# Nanobody substitutions against a Knr4/Smi1-like protein

A tryptophan on a target helix, with several binder side chains gathered around it, was the landmark of this site. The target was a Knr4/Smi1-like domain-containing protein from Actinomycetota, and the binder was a 119-residue nanobody. All structures and binding outcomes here were computed, not measured.

Target sequence: MIEPFAGEDMFTGPAVDDALISKAEERLGYRLPSSYLDILRRMNGGLLRRRLCPTSFPTSWADDHFEVRSLLGIGGDHGIDSSGGRGSRDLISEWGYPDIGIVLFDMPSGGHDAVMLDYRDCGSGDEPAVVYIDEDRVPRRVARDFGEFLGLLGGQE

Starting nanobody: EVQLVESGGGLVQPGGSLRLSCAASGFTFSKTPMSWVRQAPGKGLEWVATISRRGKLTDYVDSVKGRFTISRDNAKKSLYLQMNSLRAEDTAVYYCAKAAFMRVSPESRGQGTLVTVSS

Computed backbone of the complex, before any changes:
């Protein structure tokens, strides 16, 4: 598995254990993808090494891509499950994203766009798709699951 | 029709301060995240700062962090940029925008206000 992180930042949470995961899922109301949790067990969020996602549609960034900055972790003051103003629910409310799942990334745009896990069509045993949310707030699928999404990310070079 | 009118630009010495204002109409300002973008002479647009619709969350390009503060007043439909410790590299036309970070269509921004930082 290629190391996804360039380093820690303000979004890095405490070391991940089963209790932290169970608490986050209870707070969020969703089961978290195993591919995401596998990453978090190695490092609970942080600055990404590869940040550019190619797209087949124009974005606010370019004709053919957008950029993410950091993967959000769980727990602590800045985790996706937090209630202190920077959790996924707070981001959805403050930035006006569709309430379809979980905001999973910090964006260099400062919240103008987002990447979310989309739970609307997630059946039993299925992981949620990954969608891109741009200015129009219309979800556009970019990957069938989190693991595929990380595999799409490339370098800015 | 979306209208954004920037003001407050001018000539200032390095280390000085300016406060930019933007008056907005033609859309639901209080539900719209807002940005400042700038264009230096001969260069493309650069994102400067973004503020969430209720102002609880902000973010900035690294080169202005600690020096610039974005704010909004939803009752007055106004967006602001307080610029302190100005540097020559901050010289640009500054635009208020409701649009995306890197691609700002003319319909989603104002005409801009020029900031010149020069000794």

Numbering runs sequentially along each chain rather than by an antibody scheme. In the starting model, binder CDR2 lay against target E94 and W95, while CDR3 reached target H112 and the loop from T59 to D63. Each design was compared with its parent, the best design up to that point.

## I51T

Predicted affinity following I51T turned out essentially unchanged. Isoleucine at this CDR2 position only grazed target W95, and the smaller, more polar threonine did the same. The parent kept I51.

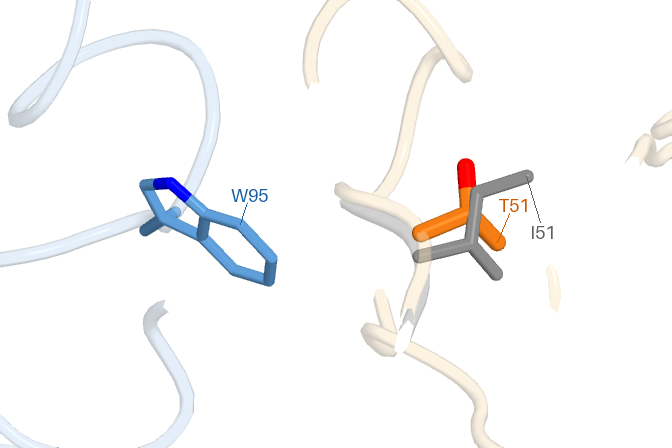
I51T beside target W95, with the old side chain gray, the new one orange and target residues blue. These views use one predicted model apiece and draw its polar contacts as dashes; the text goes by what most predictions agree on, which may be fewer bonds.

## R103Y

Judged against the parent, R103Y conferred diminished predicted binding. In CDR3, R103 had formed a salt bridge with target D63, hydrogen-bonded to the backbone of T59, S60 and A62, and rested against S60 through A62. The tyrosine design could not be placed reliably. A neutral ring probably could not replace arginine's charge and hydrogen-bond donors, and R103 stayed.

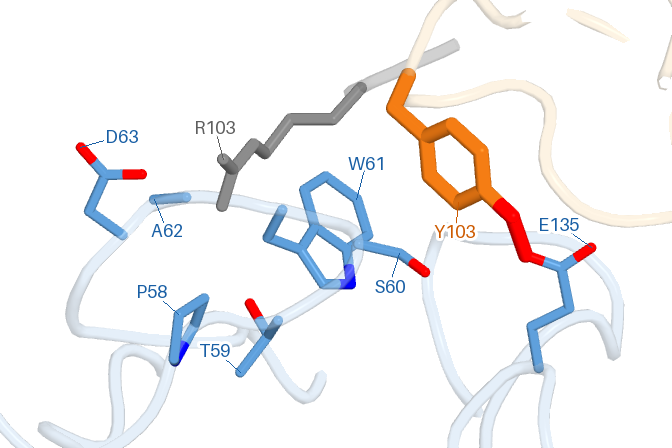
R103Y with the target loop from P58 to D63.

## A99G

For A99G, computed binding moved downward. Binder A99, in CDR3, had made only glancing contact with target H112 and E135, and the glycine design yielded no dependable pose. Removing the methyl group may have left the loop too flexible, and the substitution was dropped.

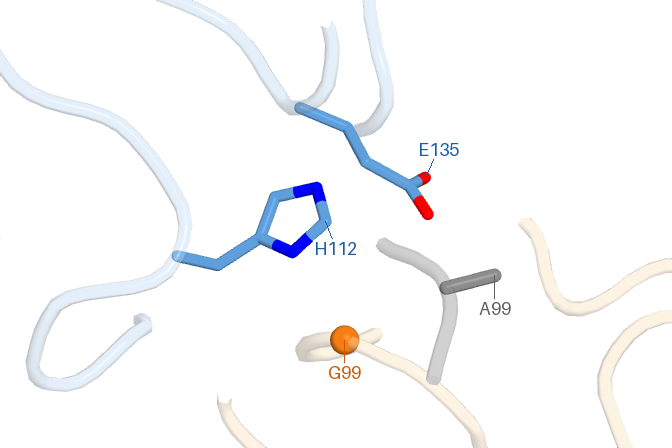
A99G near target H112 and E135.

## A99N

The A99N mutant was expected to bind more avidly than the parent. Where alanine had hardly reached target H112, asparagine packed against it and hydrogen-bonded to its side chain and backbone. Binder A100 lost its backbone bond to that histidine, while binder R53 gained contact with target W95 and G96. The amide, both a donor and an acceptor, appeared well suited to this polar spot. This design became the parent.

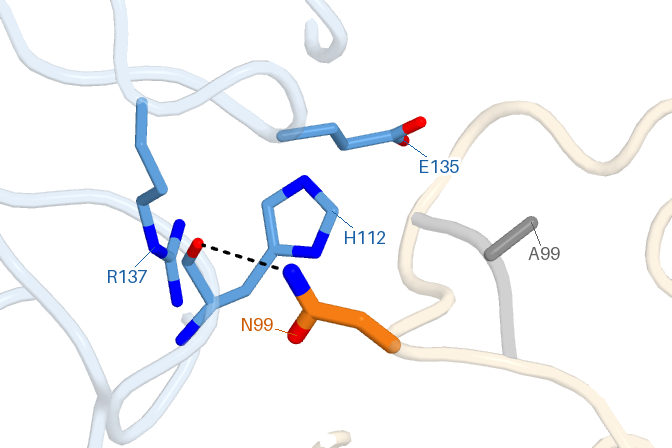
A99N with target H112, E135 and R137, the old binder laid onto the new pose.

## R53L

Modelled affinity after R53L came out about the same. In CDR2, leucine gave up arginine's hydrogen bond to the target S93 backbone and its contact with G96, but kept the main-chain bond to E94 and the packing against E94 and W95. Binder G55 and K56 gained backbone bonds to target E94, while binder N99 lost its bond to the target H112 backbone. These shifts may have cancelled out, and R53 remained.

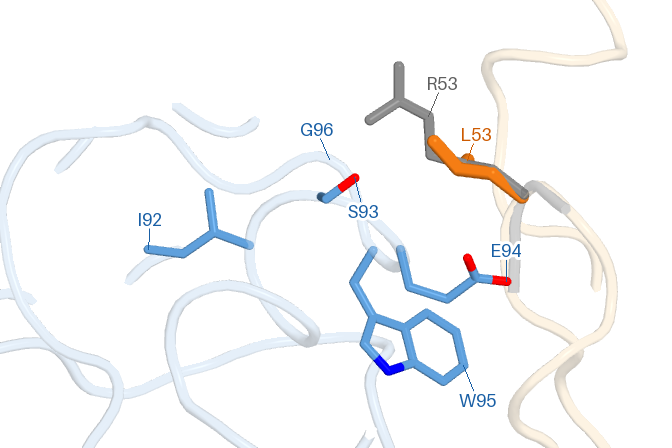
R53L alongside target S93, E94, W95 and G96.

## N99S

Relative to the parent, N99S weakened predicted binding. Serine still hydrogen-bonded to target H112 but lacked asparagine's packing and its bond to the histidine backbone. Binder R53 also lost contact with target W95. Serine was probably too short to engage the histidine fully, and N99 was retained.

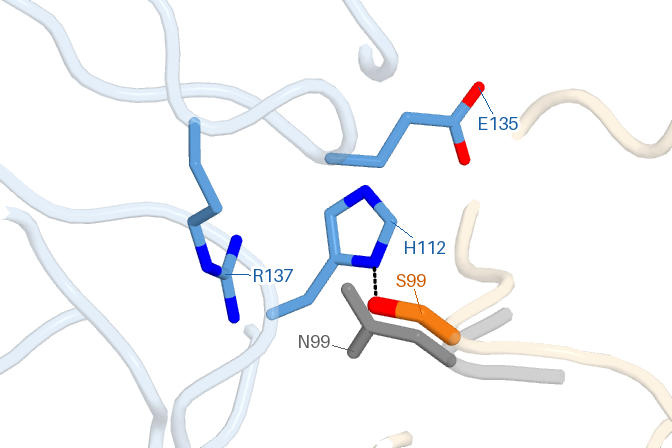
N99S with target H112, E135 and R137.

## P33D

The direction of computed binding with P33D was downward. Like proline, aspartate at this CDR1 position lay against target W95, and it added a salt bridge to target R137. However, binder R53 lost its contacts with target S93 and E94, bonded to the W95 backbone instead, and came near the like charge of R137. That rearrangement may have outweighed the new ion pair. P33 stayed.

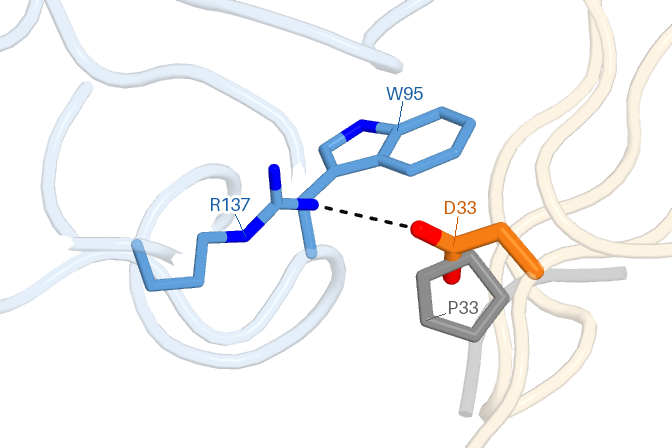
P33D with target W95 and R137.

## L57R

The L57R mutant was predicted to bind less avidly than the parent. Leucine in CDR2 had rested on target E94 and W95. Arginine kept the W95 contact and bonded to the target G85 backbone, but left E94 and approached target R86. Charge repulsion and lost packing plausibly cost more than was gained, even with a new backbone bond from binder K56 to target E94. L57 was kept.

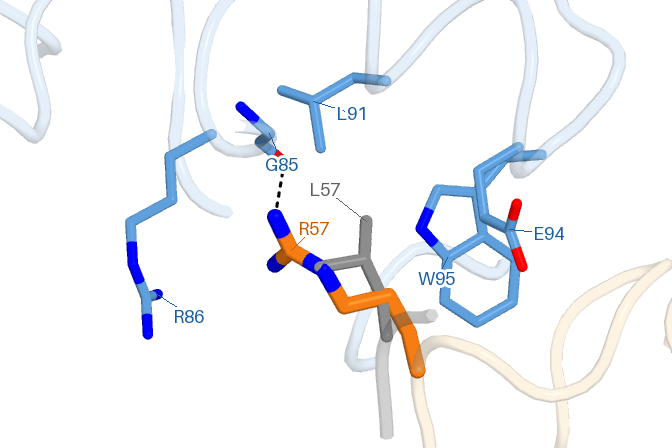
L57R among target G85, R86, E94 and W95.

## R53I

Predicted affinity following R53I proved roughly unchanged. Isoleucine preserved the main-chain bond and packing with target E94 but shed the contacts with S93, W95 and G96. Binder K56 gained a backbone bond to target E94, and binder N99 lost its bond to the target H112 backbone. Together with R53L, this suggested that position 53 worked mainly through its backbone. The parent stood.

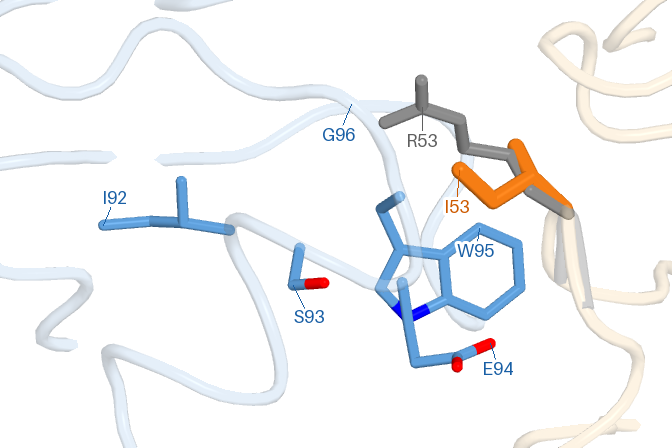
R53I alongside target S93, E94, W95 and G96.

## S52I

Compared with the parent, S52I sharply diminished modelled binding. The small CDR2 serine had hydrogen-bonded to target E94 while nestling against E94 and W95. No trustworthy pose emerged with isoleucine, which lacks the hydroxyl and was probably too bulky for the space. S52 remained.

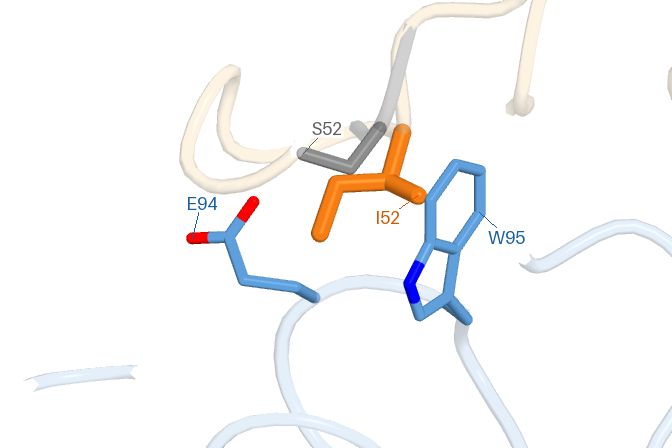
S52I with target E94 and W95, the variant laid onto the earlier design's pose.

## F101S

With F101S, predicted binding went steeply downward. The CDR3 phenylalanine had packed against target W61, S109 and H112, spanning separate loops. The serine design had no reliable placement, consistent with the loss of a large hydrophobic anchor, and was set aside.

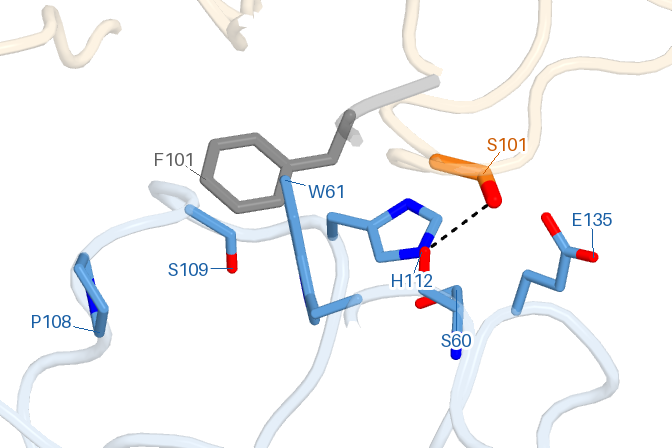
F101S among target W61, S109 and H112.

## M102K

The M102K mutant was expected to bind more tightly than the parent. Methionine at this CDR3 position had leaned on target W61, and lysine did likewise, so the contacts did not explain the gain. A positive charge might suit the tryptophan ring or the generally acidic target. M102K was carried forward with A99N.

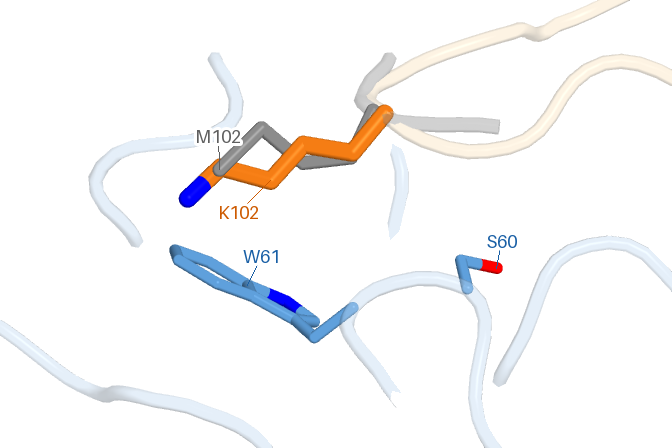
M102K beside target S60 and W61.

## I51L

Computed affinity following I51L turned out lower. Both isomers merely brushed target W95, leaving no explanation in the contacts. Since threonine had been tolerated, the beta branching it shares with isoleucine may have helped shape CDR2. I51 stayed.

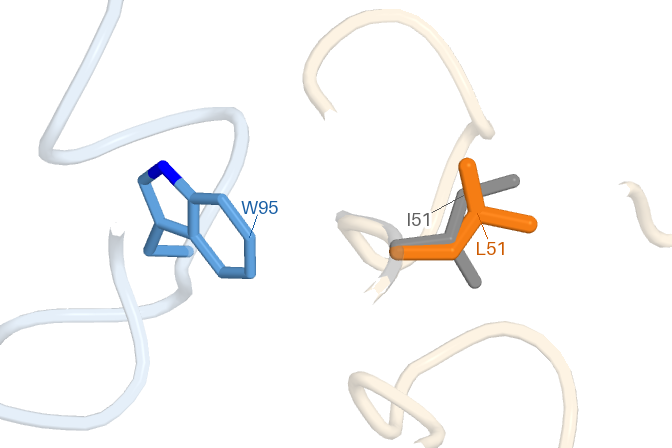
I51L beside target W95.

## F101N

Judged against the parent, F101N conferred much poorer predicted binding. Asparagine still touched target W61, and it packed against S60 and bonded to its backbone, but phenylalanine's contacts with target S109 and H112 disappeared. Binder D59 also lost its packing against target G110. As with serine, a small polar group apparently could not stand in for the ring, and F101 was retained.

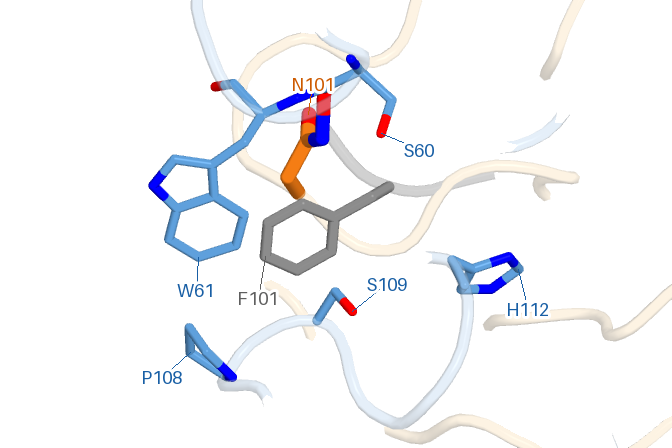
F101N among target S60, W61, S109 and H112.

## N99A

For the reversion N99A, modelled binding headed sharply downward. Asparagine's hydrogen bonds and packing with target H112 gave way to an alanine contact with target E135, while binder R103 gained contact with target W61. The result supported the value of engaging the histidine, now with K102 present. The parent kept N99.

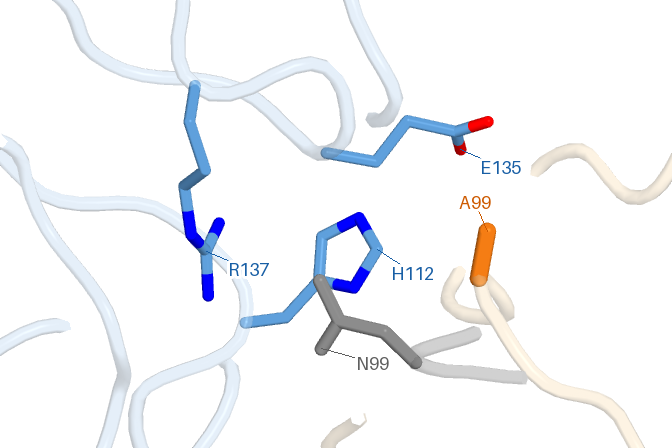
N99A with target H112, E135 and R137.

## R54S

The R54S mutant was predicted to bind more avidly than the parent. In CDR2, arginine had hydrogen-bonded to target S93, packed against E94 and formed a salt bridge with it. Serine instead hydrogen-bonded to E94 through both its hydroxyl and its backbone. These compact bonds may have held the glutamate better than a long, flexible side chain did. R54S joined the parent.

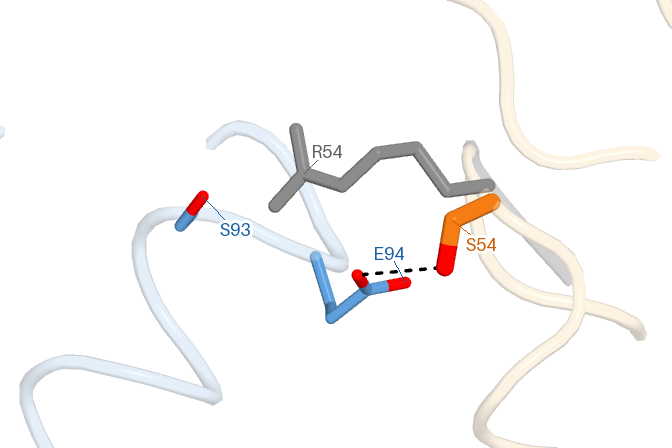
R54S with target S93 and E94.

## S52M

Expected affinity after S52M came out far lower. The substitution removed the hydroxyl that had bonded to target E94 beside W95, and the complex could not be modelled with confidence. Flexible methionine failed as branched isoleucine had, pointing to a need for small size, the hydroxyl or both. S52 stayed.

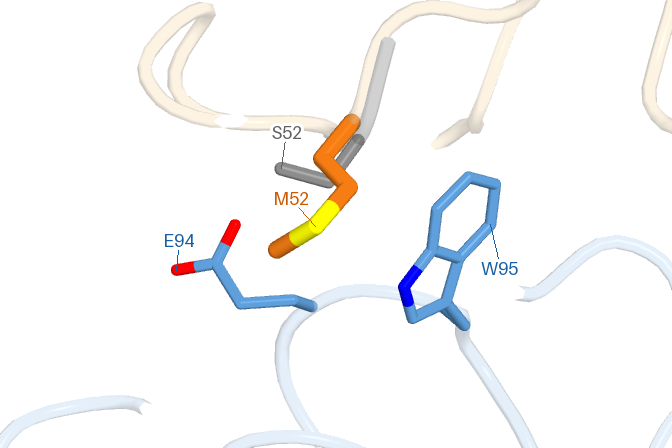
S52M with target E94 and W95.

## K102Y

Set against the parent, K102Y reduced predicted binding. Tyrosine lay against target W61 as lysine had, so the contacts again gave no clear reason. Lysine's advantage over both neutral residues tried here suggested a role for its charge, and K102 was kept.

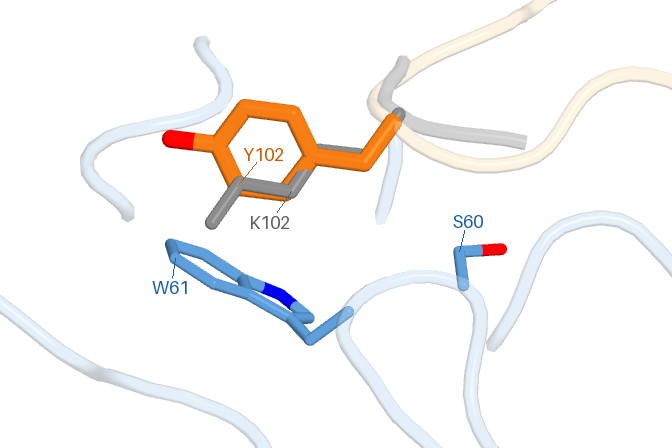
K102Y beside target S60 and W61.

## R54S+A99N+M102K

The best design overall carried R54S+A99N+M102K. Its predicted binding was far better than that of the starting nanobody, and its interface was modelled with confidence.

Final nanobody: EVQLVESGGGLVQPGGSLRLSCAASGFTFSKTPMSWVRQAPGKGLEWVATISRSGKLTDYVDSVKGRFTISRDNAKKSLYLQMNSLRAEDTAVYYCAKNAFKRVSPESRGQGTLVTVSS

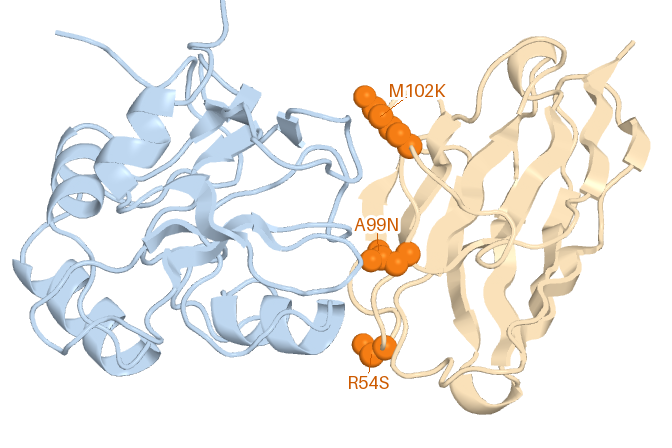
The final complex, with the target pale blue, the binder pale orange and the R54S+A99N+M102K side chains as orange spheres.

## What the predictions favored

At the target's E94 and W95, the predictions favored small hydrogen-bonding side chains at binder positions 52 and 54, with nonpolar P33 and L57 against the tryptophan. Binder position 53 accepted arginine, leucine or isoleucine, each preserving the main-chain bond to target E94. Binder position 51 tolerated threonine but fared worse with leucine.

In CDR3, they favored asparagine at 99 to engage target H112, phenylalanine at 101 to span target W61, S109 and H112, lysine at 102 beside target W61, and arginine at 103 to pair with target D63 and the nearby backbone.

The changes to avoid were bulky hydrophobic residues at binder position 52, small polar ones at 101, anything shorter than asparagine at 99, and tyrosine at 102 or 103. Aspartate at 33 and arginine at 57 were also disfavored despite their new polar contacts, so an added salt bridge or hydrogen bond was not enough by itself to improve predicted binding.